Designing a minibinder for a hemerythrin-like protein

Our target is a hemerythrin-like domain-containing protein from Gammaproteobacteria: MIPLDTLKQQHQEIDELINVLSLLIPDEKARKSHIVEGLLKDLAKKVGDHLALEDDTLYKELLVHPDPELQRTARNFLSGSHELRRLFTDYVQHACKPNSKSKECEAFVKESQDLFEMLEKRIKFEESKFYPLAEKA

Our starting binder has 65 residues: MDRRREIEAEIEGIQKLIKPLEEMEEKNPSEATRRALRELREDLVALIYELDGGDGSVEFFFFFF

The site is mostly helical. On the target, Leu17, Val20, Leu23, Leu24, Ala30, Ile35 and Leu39 supply a hydrophobic surface, accompanied by the acids Asp15, Glu16, Asp27 and Asp42 and by Asn19, Lys29 and His34. The binder approaches with two helices and their connecting loop. Every structure and binding outcome here comes from computer prediction, not measurement. Each trial mutates the best binder so far, which we call the parent sequence.

Trial 1. We begin with histidine in place of Met24, a first-helix residue lying against the target's Asn19 and Val20. Binding-wise, the variant is predicted to be severely impaired, and we leave it behind. It has no reliable placement on the target. A rigid, polar ring probably cannot follow this surface as flexible, greasy methionine does.

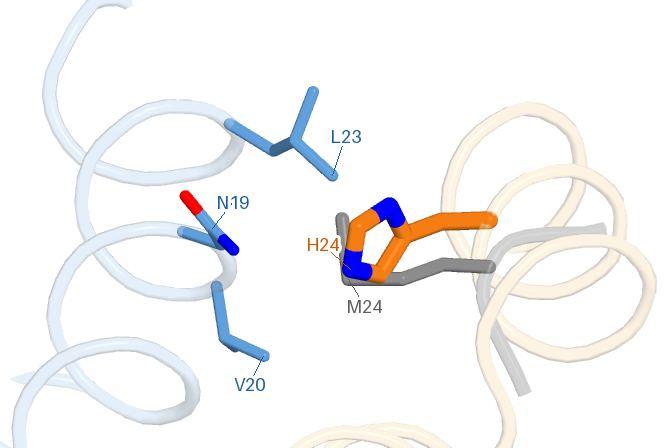
Histidine in place of Met24 near the target's Asn19, Val20 and Leu23, with the old side chain gray, the new one orange and target residues blue. These views use one predicted model apiece and draw its polar contacts as dashes; the text follows the consensus of the predictions, so the two can differ.

Trial 2. Earlier in that helix, we put tyrosine in place of Leu17, which rests on the target's Leu24 and Asp27. Carrying tyrosine, the modelled complex appears far less stable than the parent's. The binder's position becomes uncertain, perhaps because the long ring overfills a space that suits leucine.

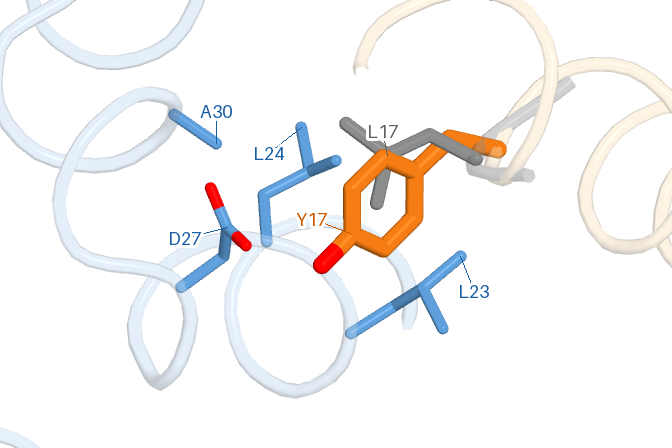
Tyrosine in place of Leu17, with the target's Leu23, Leu24, Asp27 and Ala30.

Trial 3. Now take isoleucine in place of that same Leu17. Were the binder to take on this mutation, the expected result would be a loss of binding. Isoleucine meets the target's Asp27 and Ala30 but misses its Leu24. Elsewhere, binder Met24 gains target Leu23, binder Leu21 loses target Val20, and the salt bridge from binder Glu10 to target Lys29 opens. Since the two side chains are isomers, shape seems to matter here.

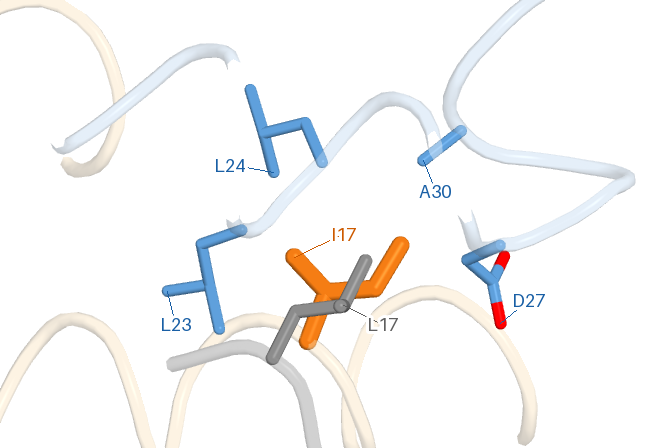
Isoleucine in place of Leu17, with the target's Leu23, Leu24, Asp27 and Ala30.

Trial 4. One turn along comes threonine in place of Leu21, which covers the target's Val20 and Leu23. In this variant, the predicted bond with the target is weaker than in the parent sequence. Threonine only grazes the target's Leu23 and Leu24, although binder Met24 picks up Leu23. A short, partly polar side chain probably covers this hydrophobic patch poorly.

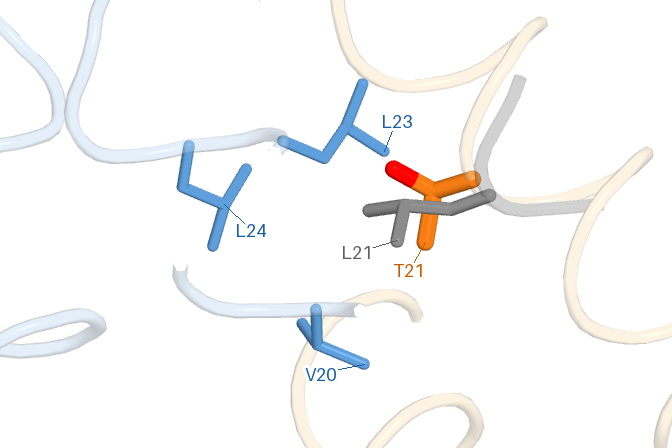
Threonine in place of Leu21, with the target's Val20, Leu23 and Leu24.

Trial 5. We combine leucine in place of Met24, arginine in place of Pro29 and histidine in place of Ser30. Met24 contacts the target's Asn19 and Val20, while in the loop Pro29 skims its Glu16 and Ser30 sits against it. Binding-wise, the prediction is greatly impaired. No dependable arrangement emerges, and we cannot separate the reshaped helix contact from the bulkier loop.

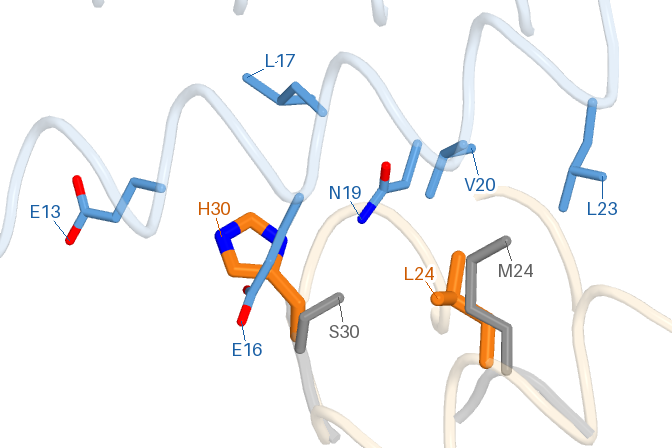
Leucine in place of Met24 and histidine in place of Ser30, with target residues including Glu16, Asn19, Val20 and Leu23.

Trial 6. Next come phenylalanine in place of Leu21, tyrosine in place of Ala32 and leucine in place of Ala36. Leu21 covers the target's Val20 and Leu23. On the second helix, Ala32 meets the target's Glu16 and Leu17, and Ala36 brushes its Val20, Ile35 and Leu39. Carrying these mutations, the computed complex appears much less stable than the parent's. Its geometry is unresolved. Every side chain grows, so crowding is plausible, though we cannot say where.

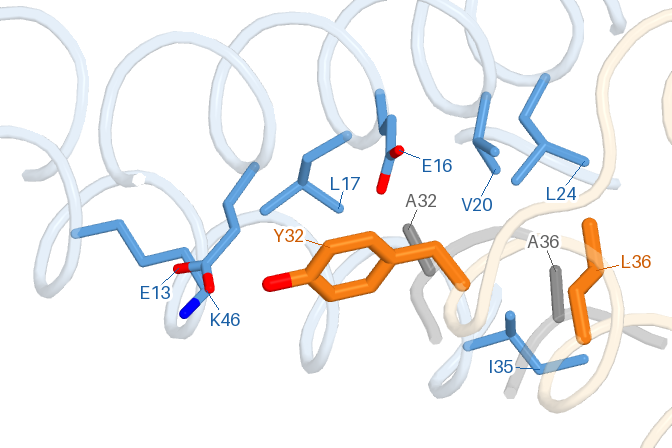
Tyrosine in place of Ala32 and leucine in place of Ala36, with target residues including Glu16, Leu17, Val20 and Ile35.

Trial 7. We try arginine alone in place of Ser30, the loop residue against the target's Glu16. Were the binder to take it on, the predicted result would be a large loss of binding. The binder finds no convincing seat. A positive charge beside glutamate looks attractive, but there may be no room for so long a side chain.

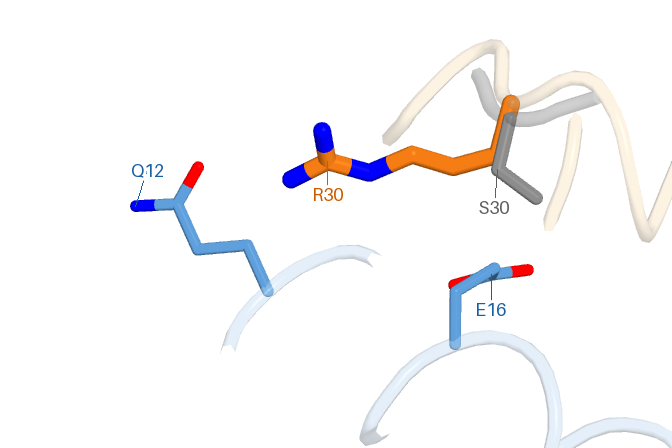
Arginine in place of Ser30, with the target's Gln12 and Glu16.

Trial 8. Here we have glutamine in place of Leu17, arginine in place of Asn28 and leucine in place of Glu39. Leu17 rests on the target's Leu24 and Asp27, the loop's Asn28 grazes its Glu16, and the second helix's Glu39 leans on its Ile35. In this variant, the modelled bond is weaker than in the parent sequence. Yet Gln17 keeps target Leu24 and hydrogen-bonds to Asp27, Arg28 forms a salt bridge with target Asp15, and Leu39 keeps target Ile35. Binder Met24 gains target Leu23, while binder Glu10 loses target Lys29. The contacts do not settle the cause, though replacing Leu17 is unfavorable in trials 2 and 3 too.

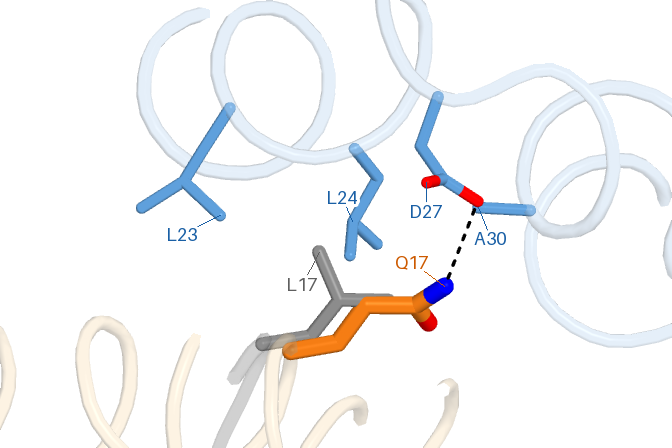
Glutamine in place of Leu17, with the target's Leu23, Leu24, Asp27 and Ala30.

Trial 9. Back beside the target's Glu16, we put aspartate in place of Ser30. Binding-wise, the variant is predicted to be heavily impaired, with no trustworthy placement. Like charges may repel, but arginine fares badly too, so the broader inference is that this position wants something small and neutral.

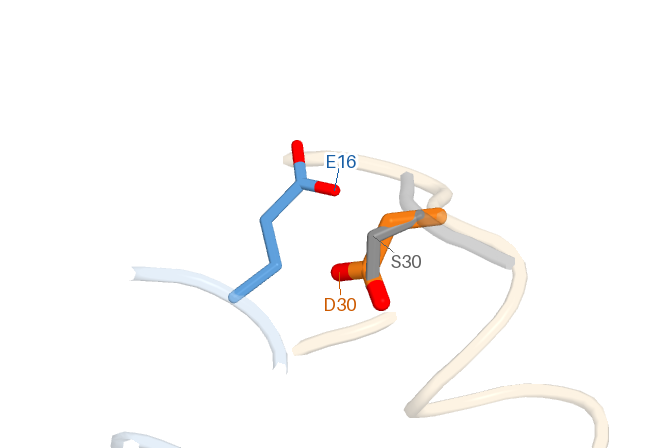
Aspartate in place of Ser30, with the target's Glu16.

Trial 10. The second helix receives aspartate in place of Ala32, glutamine in place of Ala36 and proline in place of Glu39. The old residues respectively meet the target's Glu16 and Leu17, skim its Val20, Ile35 and Leu39, and lean on its Ile35. Carrying these mutations, the predicted complex appears far less stable than the parent's. The docking is uncertain. An acid near target Glu16, a polar group over hydrophobic surface and a mid-helix proline could each contribute.

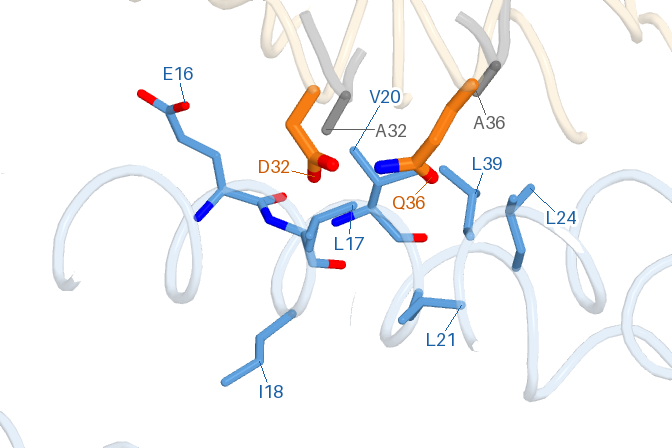
Aspartate in place of Ala32 and glutamine in place of Ala36, laid onto the parent's pose, with target residues including Glu16, Leu17, Val20 and Leu39.

Trial 11. We combine phenylalanine in place of Ile14, arginine in place of Asn28 and proline in place of Ala32. Ile14, on the first helix, has no consistent partner, Asn28 grazes the target's Glu16, and Ala32 meets its Glu16 and Leu17. Were the binder to take on all three, the expected result would be an improvement in binding, so this becomes the parent sequence. Phe14 reaches target Lys29 and Ala30, Arg28 pairs with target Asp15, and Pro32 keeps alanine's partners. Binder Met24 adds target Leu23, while binder Glu10 loses target Lys29 and binder Leu21 loses target Val20. The ring may extend the interface, and proline often suits a helix's first turn. No mutation earns the credit alone, and the same arginine bridge appears in the weaker variant of trial 8.

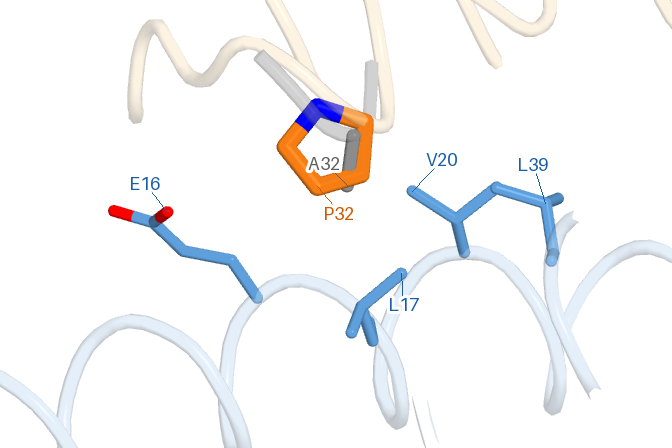
Proline in place of Ala32, with the target's Glu16, Leu17, Val20 and Leu39.

Trial 12. Now consider tryptophan in place of Pro20, tyrosine in place of Pro29 and tyrosine in place of Thr33. Pro20 lies on the target's Leu23, Pro29 brushes its Glu16, and Thr33 brushes its Val20. In this variant, the computed bond is much weaker than in the parent sequence. No credible complex forms. The large rings may crowd the interface, or removing prolines may alter the backbone.

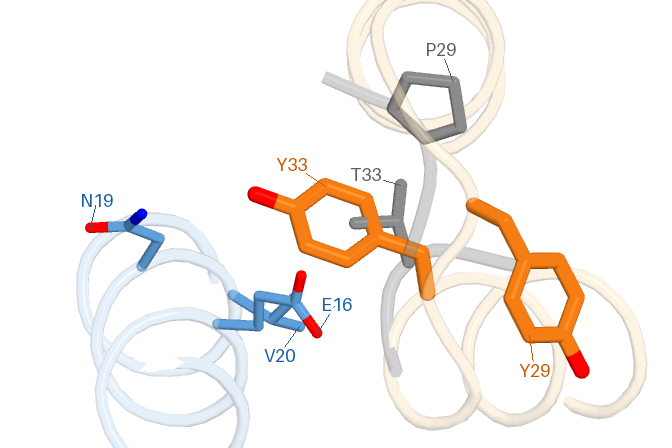
Tyrosines in place of Thr33 and Pro29, with the target's Glu16, Asn19 and Val20.

Trial 13. We put alanine in place of Gly13, a first-helix residue in faint contact with the target's Asp27. Binding-wise, the variant is predicted to be improved, and it becomes the parent sequence. The added methyl group nestles against the target's Lys29. Alanine also favors a helix more than glycine does, so both packing and backbone stability may help.

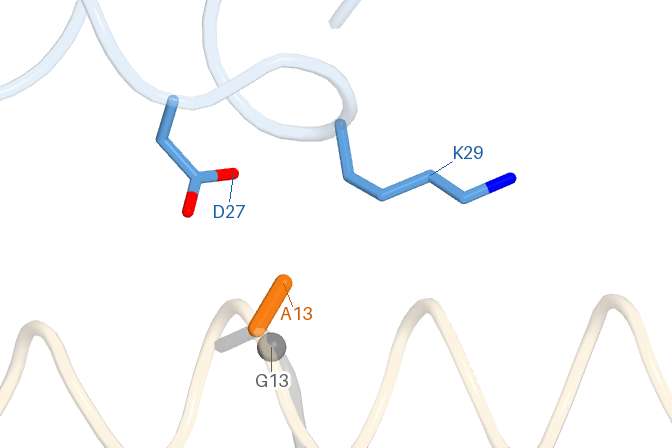
Alanine in place of Gly13, with the target's Asp27 and Lys29.

Trial 14. We introduce glutamine in place of Arg41 and glutamate in place of Ala46 on the second helix, and valine in place of Glu59 in the tail. None of the old residues regularly touches the target. Carrying these mutations, the modelled complex appears about as stable as the parent's, and we keep the parent. The new side chains also stay clear, which probably explains the indifference.

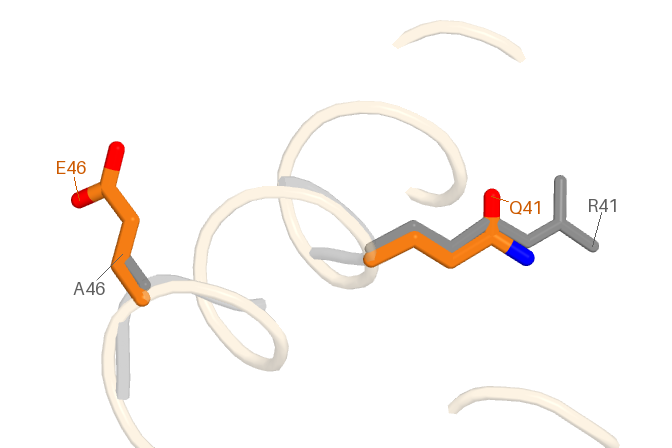
Glutamine in place of Arg41 and glutamate in place of Ala46, with no target residue near enough to draw.

Trial 15. Next is alanine in place of Phe64, a tail residue without a lasting target contact. Were the binder to take it on, we would expect essentially no change in binding, so the parent stays. Alanine finds no partner either. Binder Phe14 slips off target Ala30, apparently at little cost.

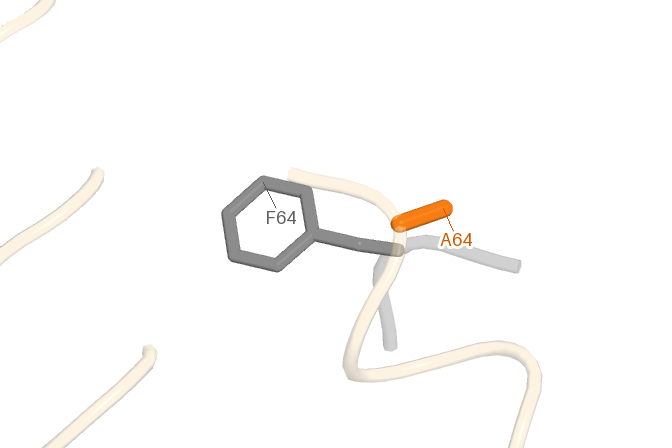
Alanine in place of Phe64, with no target residue near enough to draw.

Trial 16. We try arginine in place of Phe60, glutamate in place of Phe61 and alanine in place of Phe64, all tail residues that leave the target alone. In this variant, the predicted bond is about as strong as in the parent sequence, which we retain. The replacements make no steady contacts, suggesting that these rings contribute little to the interface.

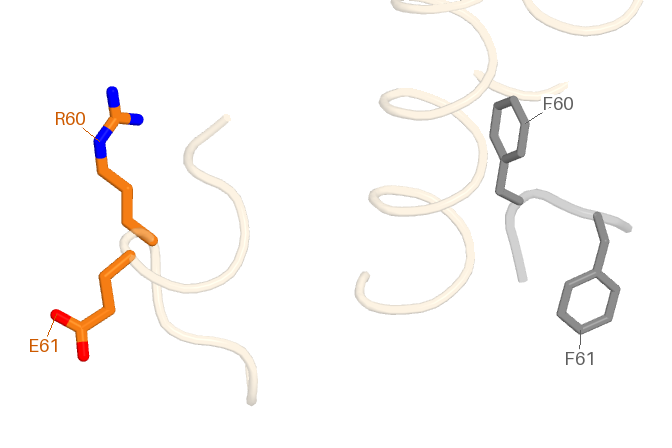
Arginine in place of Phe60 and glutamate in place of Phe61, with the old binder laid onto the new pose and no target residue nearby.

Trial 17. Take alanine in place of Glu23, arginine in place of Met24 and phenylalanine in place of Glu39. Glu23 has no regular partner, Met24 now spans the target's Asn19, Val20 and Leu23, and Glu39 meets its His34 and Ile35. Binding-wise, the prediction is severely impaired. Ala23 remains uninvolved, Arg24 keeps only target Asn19, and Phe39 lies against target Ser33 and Ile35. Binder Glu10 and Asp43 form salt bridges to target Lys29, but binder Ala13, Phe14 and Leu17 lose target Lys29, Ala30 and Leu24 respectively. The new bridges apparently cannot repay the lost packing.

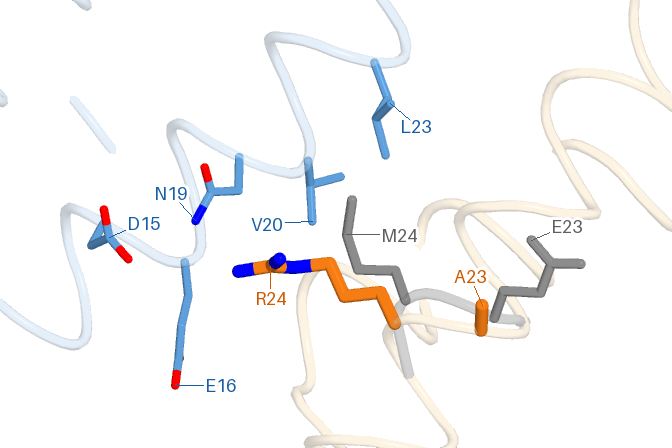
Arginine in place of Met24 and alanine in place of Glu23, with the target's Asp15, Glu16, Asn19, Val20 and Leu23.

Trial 18. We combine methionine in place of Leu21, phenylalanine in place of Glu39 and methionine in place of Leu40. Leu21 rests on the target's Leu23, Glu39 on its His34 and Ile35, and Leu40 on its Ile35. Carrying these mutations, the computed complex appears far less stable than the parent's. Met21 spreads over target Val20, Leu23 and Leu24, and Phe39 adds target Ser33, but Met40 leaves target Ile35 and merely skims Leu24. Binder Arg35 gains target Ile35, and the Glu10 bridge returns. Binder Ala13, Phe14 and Leu17 suffer the same losses as in trial 17, hinting that the shared Phe39 shifts the binder, though it is never tested alone.

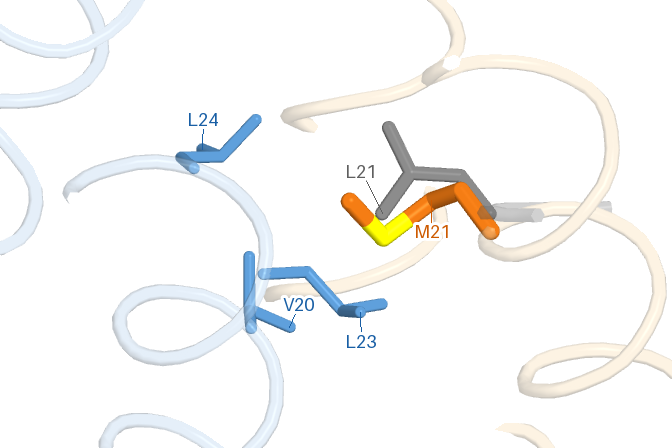
Methionine in place of Leu21, with the target's Val20, Leu23 and Leu24.

Trial 19. Here we put valine in place of Glu6, glutamine in place of Arg35 and leucine in place of Asp43. Glu6 has no steady partner. On the second helix, Arg35 lies along the target's Leu39 and forms a salt bridge with its Asp42, while Asp43 touches and hydrogen-bonds to its His34. Were the binder to take these on, the predicted result would be a loss of binding. Val6 stays uninvolved, Gln35 scarcely reaches target Asp42, and Leu43 only brushes target Ile35. Losing the matched polar contacts is the likely cause, though their shares are unknown.

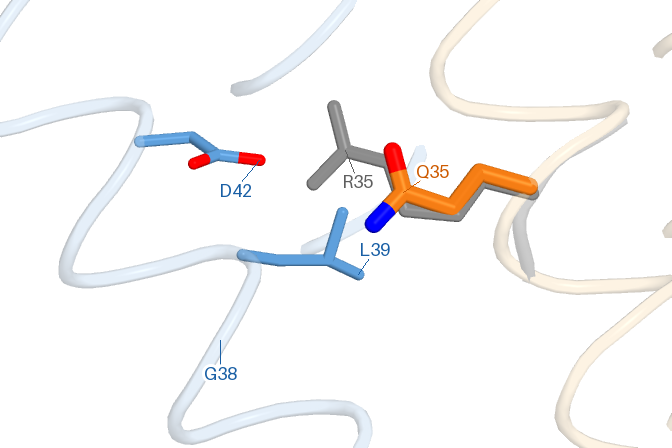
Glutamine in place of Arg35, with the target's Gly38, Leu39 and Asp42.

The best design, then, comes from trial 13 and carries Ala13, Phe14, Arg28 and Pro32. It is predicted to bind far better than the start, with a confidently modelled interface. Its sequence is: MDRRREIEAEIEAFQKLIKPLEEMEEKRPSEPTRRALRELREDLVALIYELDGGDGSVEFFFFFF

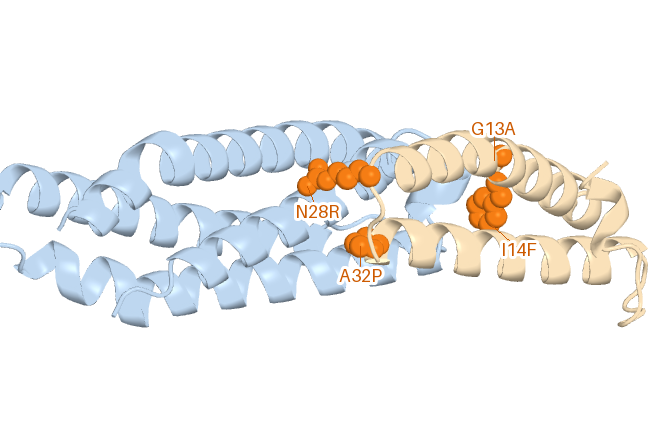
The whole final complex, with the target pale blue, the binder pale orange and the side chains that differ from the start as orange spheres.

So what does this target want? On the binder's first helix, the predictions favor a hydrophobic face of particular shapes: Leu17 against target Leu24 and Asp27, Pro20 and Leu21 against target Leu23, and flexible Met24 across target Asn19, Val20 and Leu23. They favor Ala13 over glycine beside target Lys29, with Phe14 reaching Lys29 and Ala30.

Around the loop, they favor small, neutral Ser30 against target Glu16, compact Pro32 against target Glu16 and Leu17, and Arg28 toward target Asp15, although Phe14, Arg28 and Pro32 are supported only as a group. On the second helix, they favor keeping positive Arg35 for target Asp42, hydrogen-bonding Asp43 for target His34, and Glu39 and Leu40 against target Ile35. Binder Glu31 remains near the like-charged target Asp42, and no trial tests it.

The predictions argue against a charge at binder position 30, polar replacements at 21 or 24, reshaping Leu17, and bulky additions where the surfaces already meet, while the tail positions tried seem to matter little. Above all, they favor preserving the first helix's close fit over gaining salt bridges at its expense.